Mutating a nanobody against the repressor PuuR

The target is PuuR, a DNA-binding transcriptional repressor from Eubacteriales; the sequence used may be a single domain of it.

Target sequence: MIGKTLRDLRRKKGLSLRRLARETDLSHGFICDIEHGRCKPSIATLIVLANYFEVKPEFFLNTTVVNSDHKPELTGTDGQ

Starting nanobody (VHH, 124 residues): QVQLQESGGGLEQAGDSLRLSCAASGLTSSAYRMGWFRQAPGKEREFVAYINWGLGTTYYTNSVKGRFTISRDNAKNTVYLQMNSLKPEDTAVYYCARQNVRYAPTSEEFYDYWGQGTQVTVSS

Predicted structure:
Amino acid sequence: MIGKTLRDLRRKKGLSLRRLARETDLSHGFICDIEHGRCKPSIATLIVLANYFEVKPEFFLNTTVVNSDHKPELTGTDGQ
Amino acid sequence: QVQLQESGGGLEQAGDSLRLSCAASGLTSSAYRMGWFRQAPGKEREFVAYINWGLGTTYYTNSVKGRFTISRDNAKNTVYLQMNSLKPEDTAVYYCARQNVRYAPTSEEFYDYWGQGTQVTVSS
């Protein structure tokens, strides 16, 4: 589930919802809604989050955690 | 307004060490990555390493992994590249660059501020 994966990544890095929101330019409430499964993020939003956490976008679509040494996926976007 | 200035380049012998510095000014947040890129004579500029300023995470291209270390000094707004076990293949102009963390971290096209470069020459 995308929401559980996002929450797990955020908590693993010790990030508050407020800090993640500020640093990704996403709203605090929107991130909270994603984590609780109340909404589905767009592809553009997933790319912003993937770039931020330095993972491939596919990481949010797959529940299996890949090797932490995995090279960050190259995907450029303005996000949303 | 963001300005980056590299220093510390020079001539070294293979096997020696060298530390590059990149002094940054005009930074107003921690939501960015600082990267080192290099351009050898006759080659395209290539990614070397980045540090995520806010998260502290680092990443290295394979050819420098285990030999180079990127680090930061928050108080001085300075990024360092410690280059150990230098090889002649490391000879290049080294550039410091900055990007927003929303973008792909190893692609030079998404780095929006660049330093002037500092020459590193490694003789065999």

The site comprises the target's helical residues K13, R19, E23, T24, V48, N51 and Y52 and its loop residues L15, D25 and E54. Numbering runs sequentially along each chain, not by an antibody scheme. All structures and outcomes here are computed, and none has been measured. Each candidate carries mutations to the template, the best nanobody so far, and is compared with it.

1. The binder's N52, in CDR2, hydrogen-bonds to the target's E54. What does N52M do? Prediction: Predicted affinity holds about level, and the template stays. Methionine gives up the hydrogen bond and packs against target Y52, while binder L55 picks up target K13. The added packing may offset the lost bond.

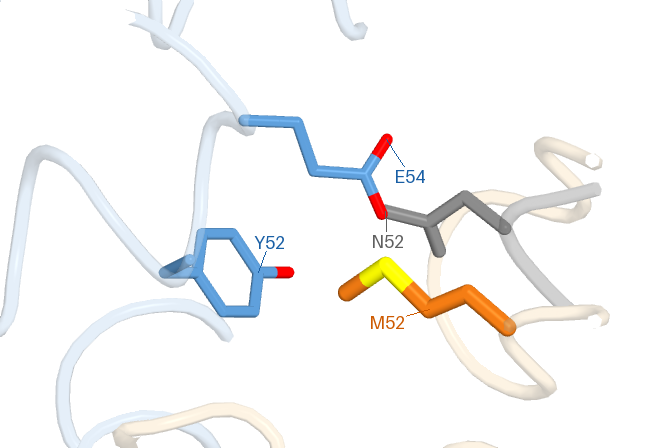
N52M near target Y52 and E54, with the old side chain gray, the new one orange and target residues blue. Each close-up shows one of several predicted models, with close polar atoms joined by dashes; the text follows the consensus of the predictions, so the two can differ.

2. Binder Y50 (CDR2) rests against target E54, and binder A104 (CDR3) brushes target N51, T75 and G76. How does Y50F with A104P fare? Prediction: Predicted affinity rises, and both mutations enter the template. The pose shifts, with F50 still against target E54 and P104 packed on target N51. Proline may stiffen the loop in a useful shape, though this pair cannot separate the two effects.

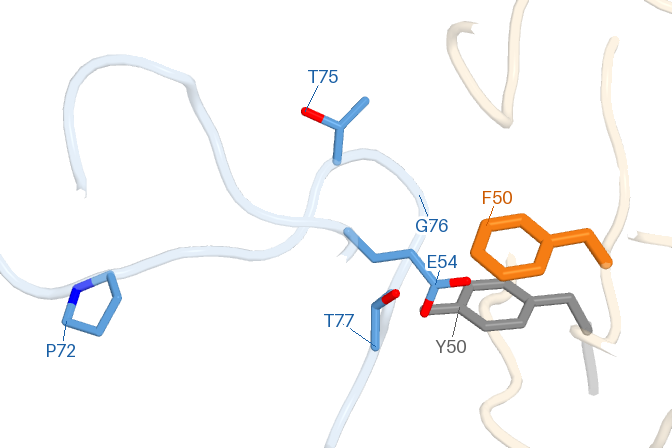
Y50F with target E54, P72, T75, G76 and T77.

3. In CDR2, binder G54 grazes target R19 and binder Y59 grazes target L74. What follows from G54M plus Y59E? Prediction: Predicted affinity falls sharply, and no reliable binding arrangement emerges. Methionine may be too bulky for the space beside target R19, or the new negative charge may be unwelcome. Neither mutation is kept.

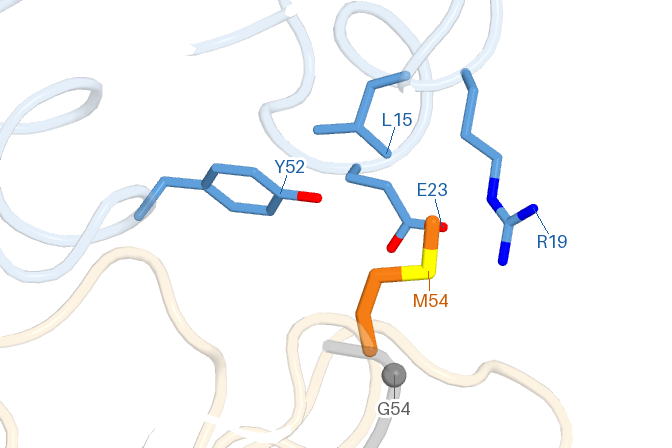
G54M beside target L15, R19, E23 and Y52.

4. Binder R102 (CDR3) lies against target T24, D25 and V48, forms a salt bridge with D25, and hydrogen-bonds through its backbone to target N51. What if R102K accompanies Y59E, which replaces the tyrosine near target L74? Prediction: The result is a steep fall in predicted affinity, with no dependable pose. Lysine keeps the charge but lacks arginine's broad, flat tip, which may matter for packing. Y59E could equally be responsible.

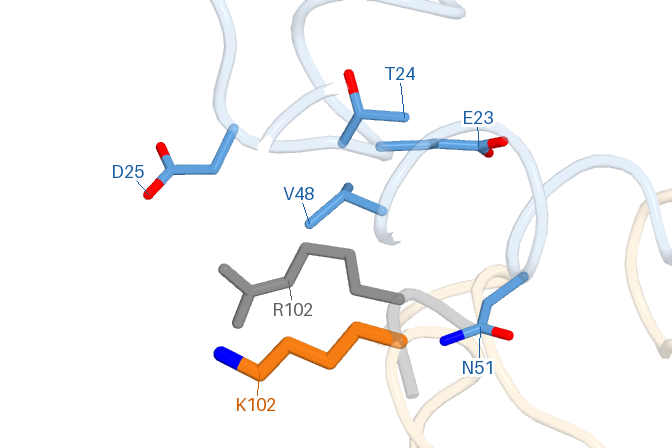
R102K among target E23, T24, D25, V48 and N51.

5. Binder R33 (CDR1) packs and forms a salt bridge with target E54, and hydrogen-bonds to the backbone of target N51. Binder Y103 (CDR3) only skims that N51. What do R33Y and Y103S do together? Prediction: Predicted affinity falls far below the template's, and the model cannot place the nanobody with confidence. Tyrosine cannot form the salt bridge, making R33Y the likelier cause, though it is not tested alone.

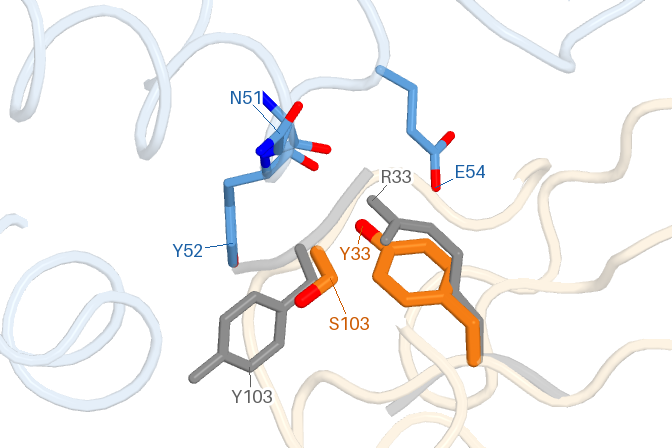
R33Y and Y103S laid onto the template's pose, with target N51, Y52 and E54.

6. Binder Y103 has just that light contact with target N51. What is the effect of Y103N alone? Prediction: Predicted affinity rises, and N103 joins F50 and P104 in the template. Asparagine touches target N51 just as lightly, and binder R102 loses its salt bridge to target D25. The contacts do not explain the gain, but they suggest that this salt bridge is dispensable.

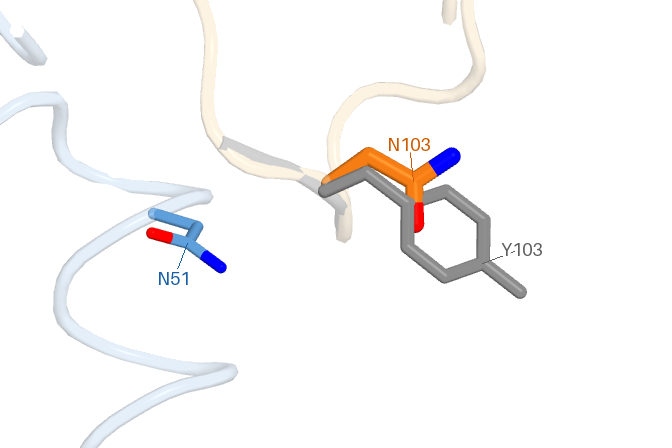
Y103N next to target N51.

7. In the updated template, binder N52 still hydrogen-bonds to target E54. How does N52M behave here? Prediction: This time predicted affinity falls. The pose shifts, methionine packs against target Y52, and binder L55 gains target K13. These are the contacts gained in candidate 1, so whether they repay the lost hydrogen bond seems to depend on the rest of the nanobody.

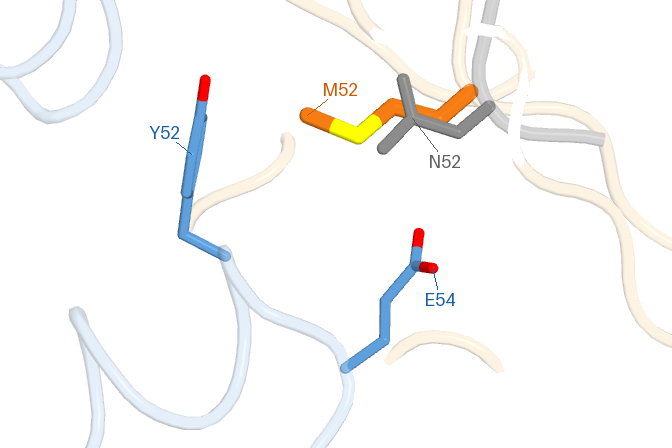
N52M with target Y52 and E54.

8. Binder R102 retains its packing on target T24, D25 and V48 and its backbone bond to target N51. What happens with R102S? Prediction: This single mutation brings a large fall in predicted affinity and leaves no trustworthy pose. Serine is probably too short to span that surface. The arginine appears to matter even without its salt bridge.

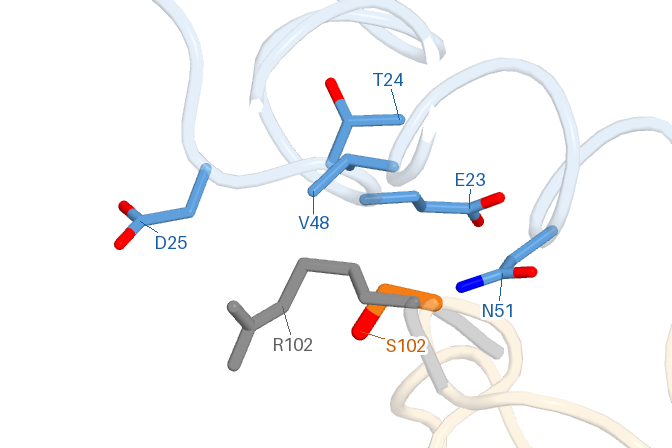
R102S overlaid on the template's pose, with target E23, T24, D25, V48 and N51.

9. Binder L55 (CDR2) sits against target Y52, while binder Y59 now has no lasting target contact. What comes of L55I with Y59A? Prediction: Predicted affinity falls heavily. In a shifted pose, I55 meets target K13 instead of Y52, and A59 makes no regular contact. Isoleucine branches closer to the backbone and may fit the aromatic ring poorly, but the lost tyrosine could also have supported the nanobody's own structure.

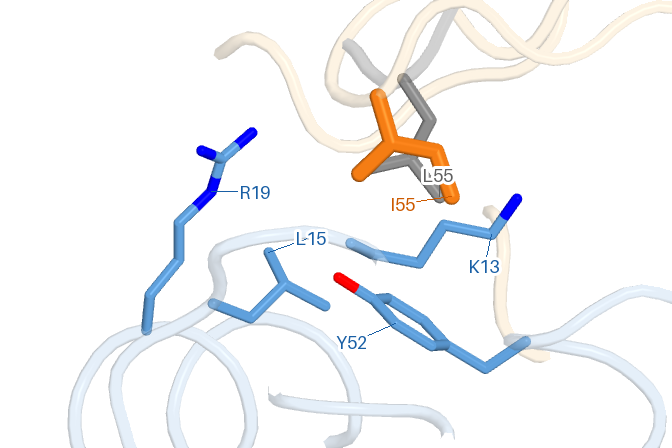
L55I near target K13, L15, R19 and Y52.

10. Binder R102 covers target T24, D25 and V48, and binder N103 lightly touches target N51. How does the pair R102Y and N103Y compare? Prediction: No credible pose is found, and predicted affinity falls a long way. The candidate undoes the favorable Y103N and replaces a flexible, charged side chain with a rigid ring, so both mutations may contribute.

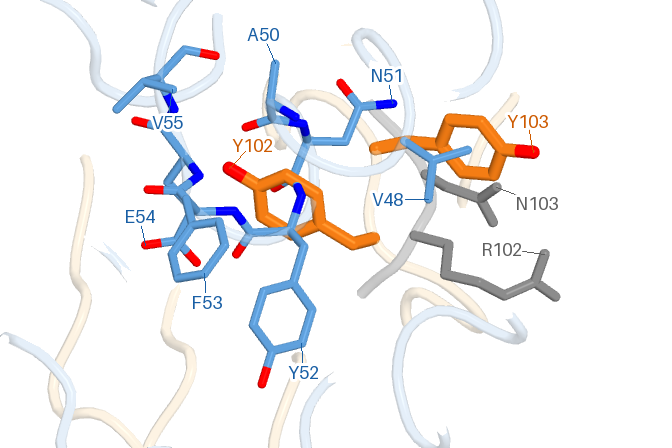
R102Y and N103Y placed on the template's pose, with target V48, A50, N51, Y52, F53, E54 and V55.

11. Binder N103 and P105, both in CDR3, make only glancing contact with target N51. What do N103D and P105H bring? Prediction: They bring a severe fall in predicted affinity, with the pose left uncertain. Such slight contacts do not account for it. An added negative charge or the loss of proline's backbone constraint might disturb the loop.

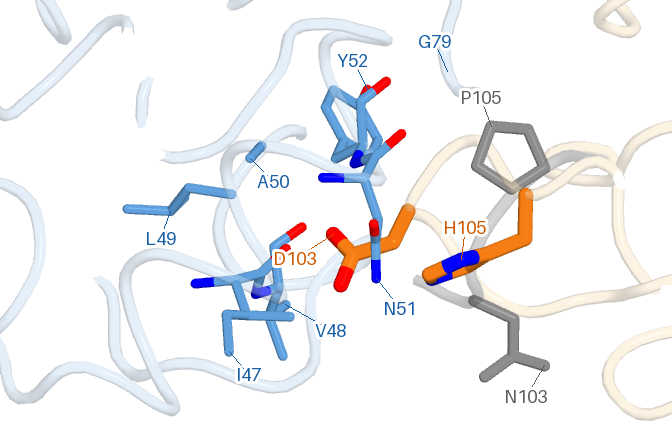
N103D and P105H laid onto the template's pose, with target I47, V48, L49, A50, N51, Y52 and G79.

12. Binder F50 packs against target E54. What does F50Y, a return to the starting residue, change? Prediction: Predicted affinity is essentially unchanged, so the template keeps F50. Tyrosine packs on the same glutamate, and binder V101 gains a backbone-to-backbone hydrogen bond with target Y52. Either ring seems to serve, which hints that A104P drove the gain in candidate 2.

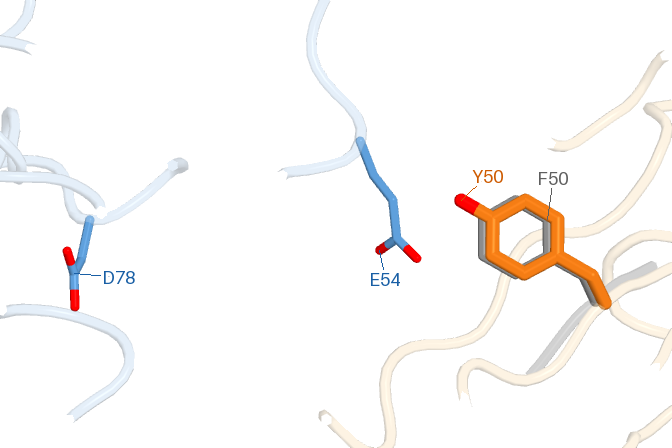
F50Y with target E54 and D78.

13. Binder F50 leans on target E54, and binder P104 on target N51. What results from F50R with P104Y? Prediction: Predicted affinity falls drastically, and the nanobody finds no convincing placement. Arginine could in principle pair with the glutamate, but it replaces a packed ring, while tyrosine adds bulk and frees the backbone at position 104. Either could be the cause.

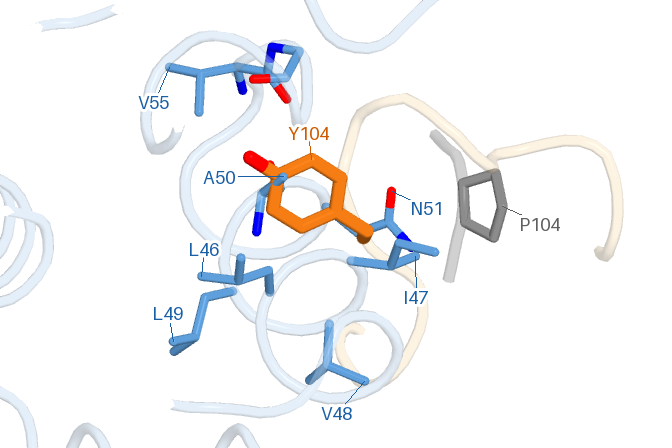
P104Y overlaid on the template's pose, with target L46, I47, V48, L49, A50, N51, V55 and K56.

14. Binder N100 (CDR3) skims target E23, and binder R102 lies across target T24, D25 and V48. What about N100F with R102G? Prediction: A deep fall in predicted affinity comes with no reliable pose. Glycine removes all the side-chain packing at position 102. Given the result for R102S, that probably suffices, so little can be concluded about N100F.

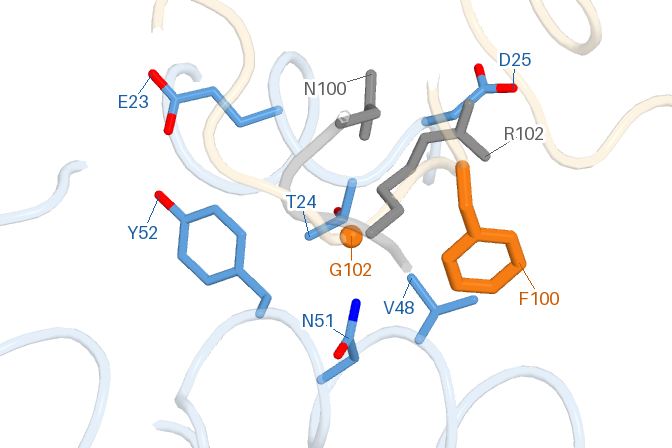
R102G and N100F with target E23, T24, D25, V48, N51 and Y52.

15. Binder P105 makes only marginal contact with target N51. What does P105E do by itself? Prediction: Predicted affinity falls steeply, and the binding arrangement becomes unclear. Lost contact is an unlikely explanation. Proline may hold CDR3 in shape, which would also fit the candidate carrying P105H, and glutamate's charge could be a further cost.

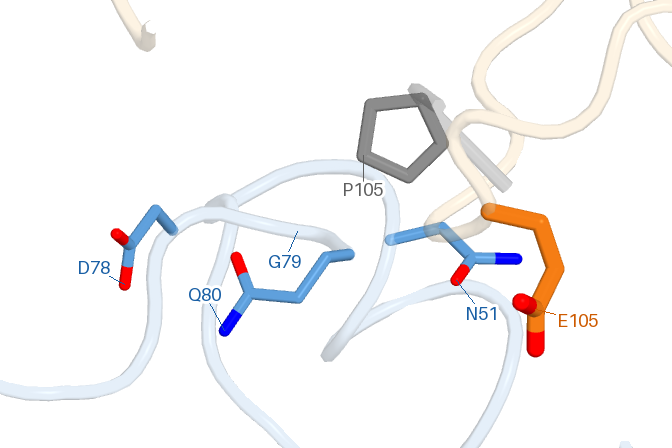
P105E laid onto the template's pose, with target N51, D78, G79 and Q80.

16. Binder F50 rests on target E54, and binder G54 grazes target R19. How does F50Y with G54S turn out? Prediction: Predicted affinity rises, and both mutations pass into the template. In a shifted pose, S54 hydrogen-bonds to target R19 and E23 and adds a backbone bond to R19. Binder Y50 keeps the packing on target E54, and binder V101 gains its backbone bond with target Y52. Since F50Y alone was neutral, the gain likely comes from serine, whose small hydroxyl can both accept and donate hydrogen bonds.

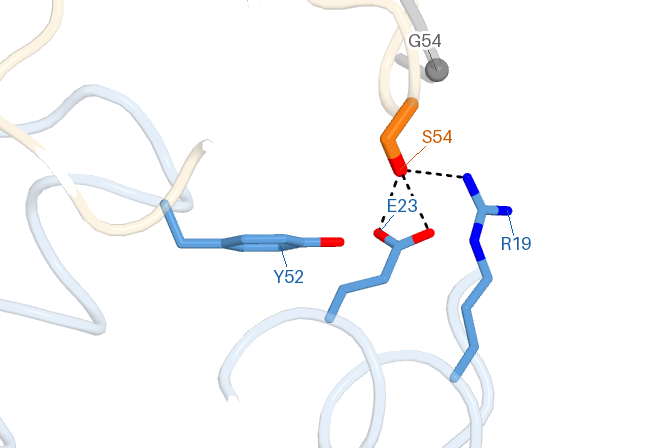
G54S beside target R19, E23 and Y52.

17. Binder N52 hydrogen-bonds to target E54, whereas binder S107 (CDR3) has no consistent target contact. What happens when N52M is paired with S107A? Prediction: Predicted affinity falls markedly, and no pose can be trusted. Losing the bond to the glutamate plausibly contributes, and S107 may help shape its loop, but the pair leaves their shares unresolved.

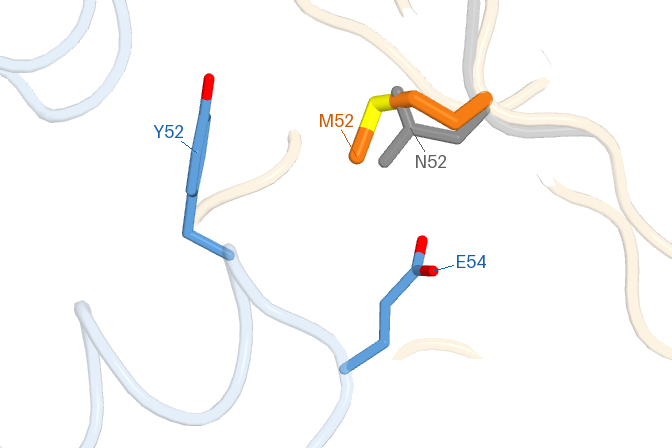
N52M placed on the template's pose, with target Y52 and E54.

18. With S54 in the template, binder N52 keeps its hydrogen bond to target E54. What does N52M do alone? Prediction: Predicted affinity falls, though less than with S107A added, and the template stands. Methionine packs on target Y52, and binder Y50 gains a hydrogen bond to target E54. However, binder S54 loses a hydrogen bond to target R19, and binder L55 loses its packing on target L15. The larger side chain seems to unsettle its CDR2 neighbors.

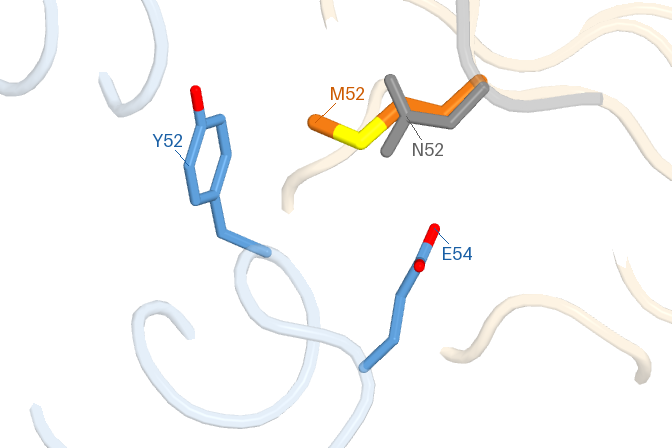
N52M between target Y52 and E54.

The best design overall is candidate 16, which differs from the start by G54S, Y103N and A104P. Its predicted affinity is far higher than the starting nanobody's, and its interface is modelled with confidence.

Final sequence: QVQLQESGGGLEQAGDSLRLSCAASGLTSSAYRMGWFRQAPGKEREFVAYINWSLGTTYYTNSVKGRFTISRDNAKNTVYLQMNSLKPEDTAVYYCARQNVRNPPTSEEFYDYWGQGTQVTVSS

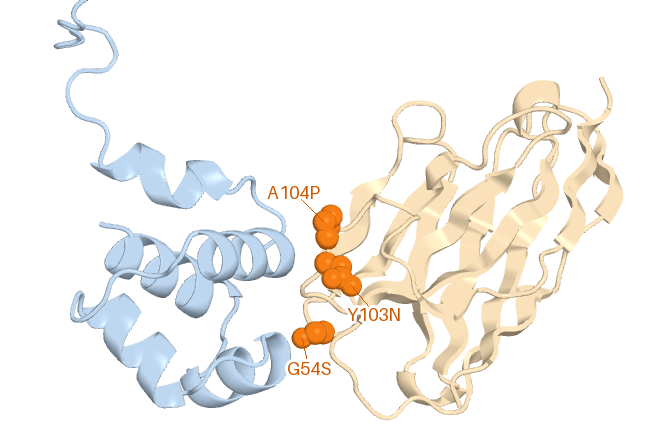
The final complex, with the target pale blue, the binder pale orange and the side chains that differ from the start as orange spheres.

The predictions favor a binder that surrounds target E54 with a positive charge at position 33, hydrogen-bonding side chains at 52 and 57, and an aromatic ring, phenylalanine or tyrosine, at 50. They favor a small polar serine at binder position 54 to link target R19 and E23. In the best model, binder A31 also rests on target E23, binder L55 covers target L15 and Y52, and binder V101 packs and pairs backbones with that Y52. In CDR3, the predictions favor arginine at 102 spanning target T24, D25 and V48, asparagine at 103, and prolines at 104 and 105 beside target N51.

The clearest things to avoid are shortening binder R102 to serine and replacing P105 with glutamate, while methionine at 52 is neutral at best. Replacing binder R33, L55 or Y59, or adding bulk at 54 or 104, also accompanies large predicted losses, but only in paired mutations, so those cautions are less certain.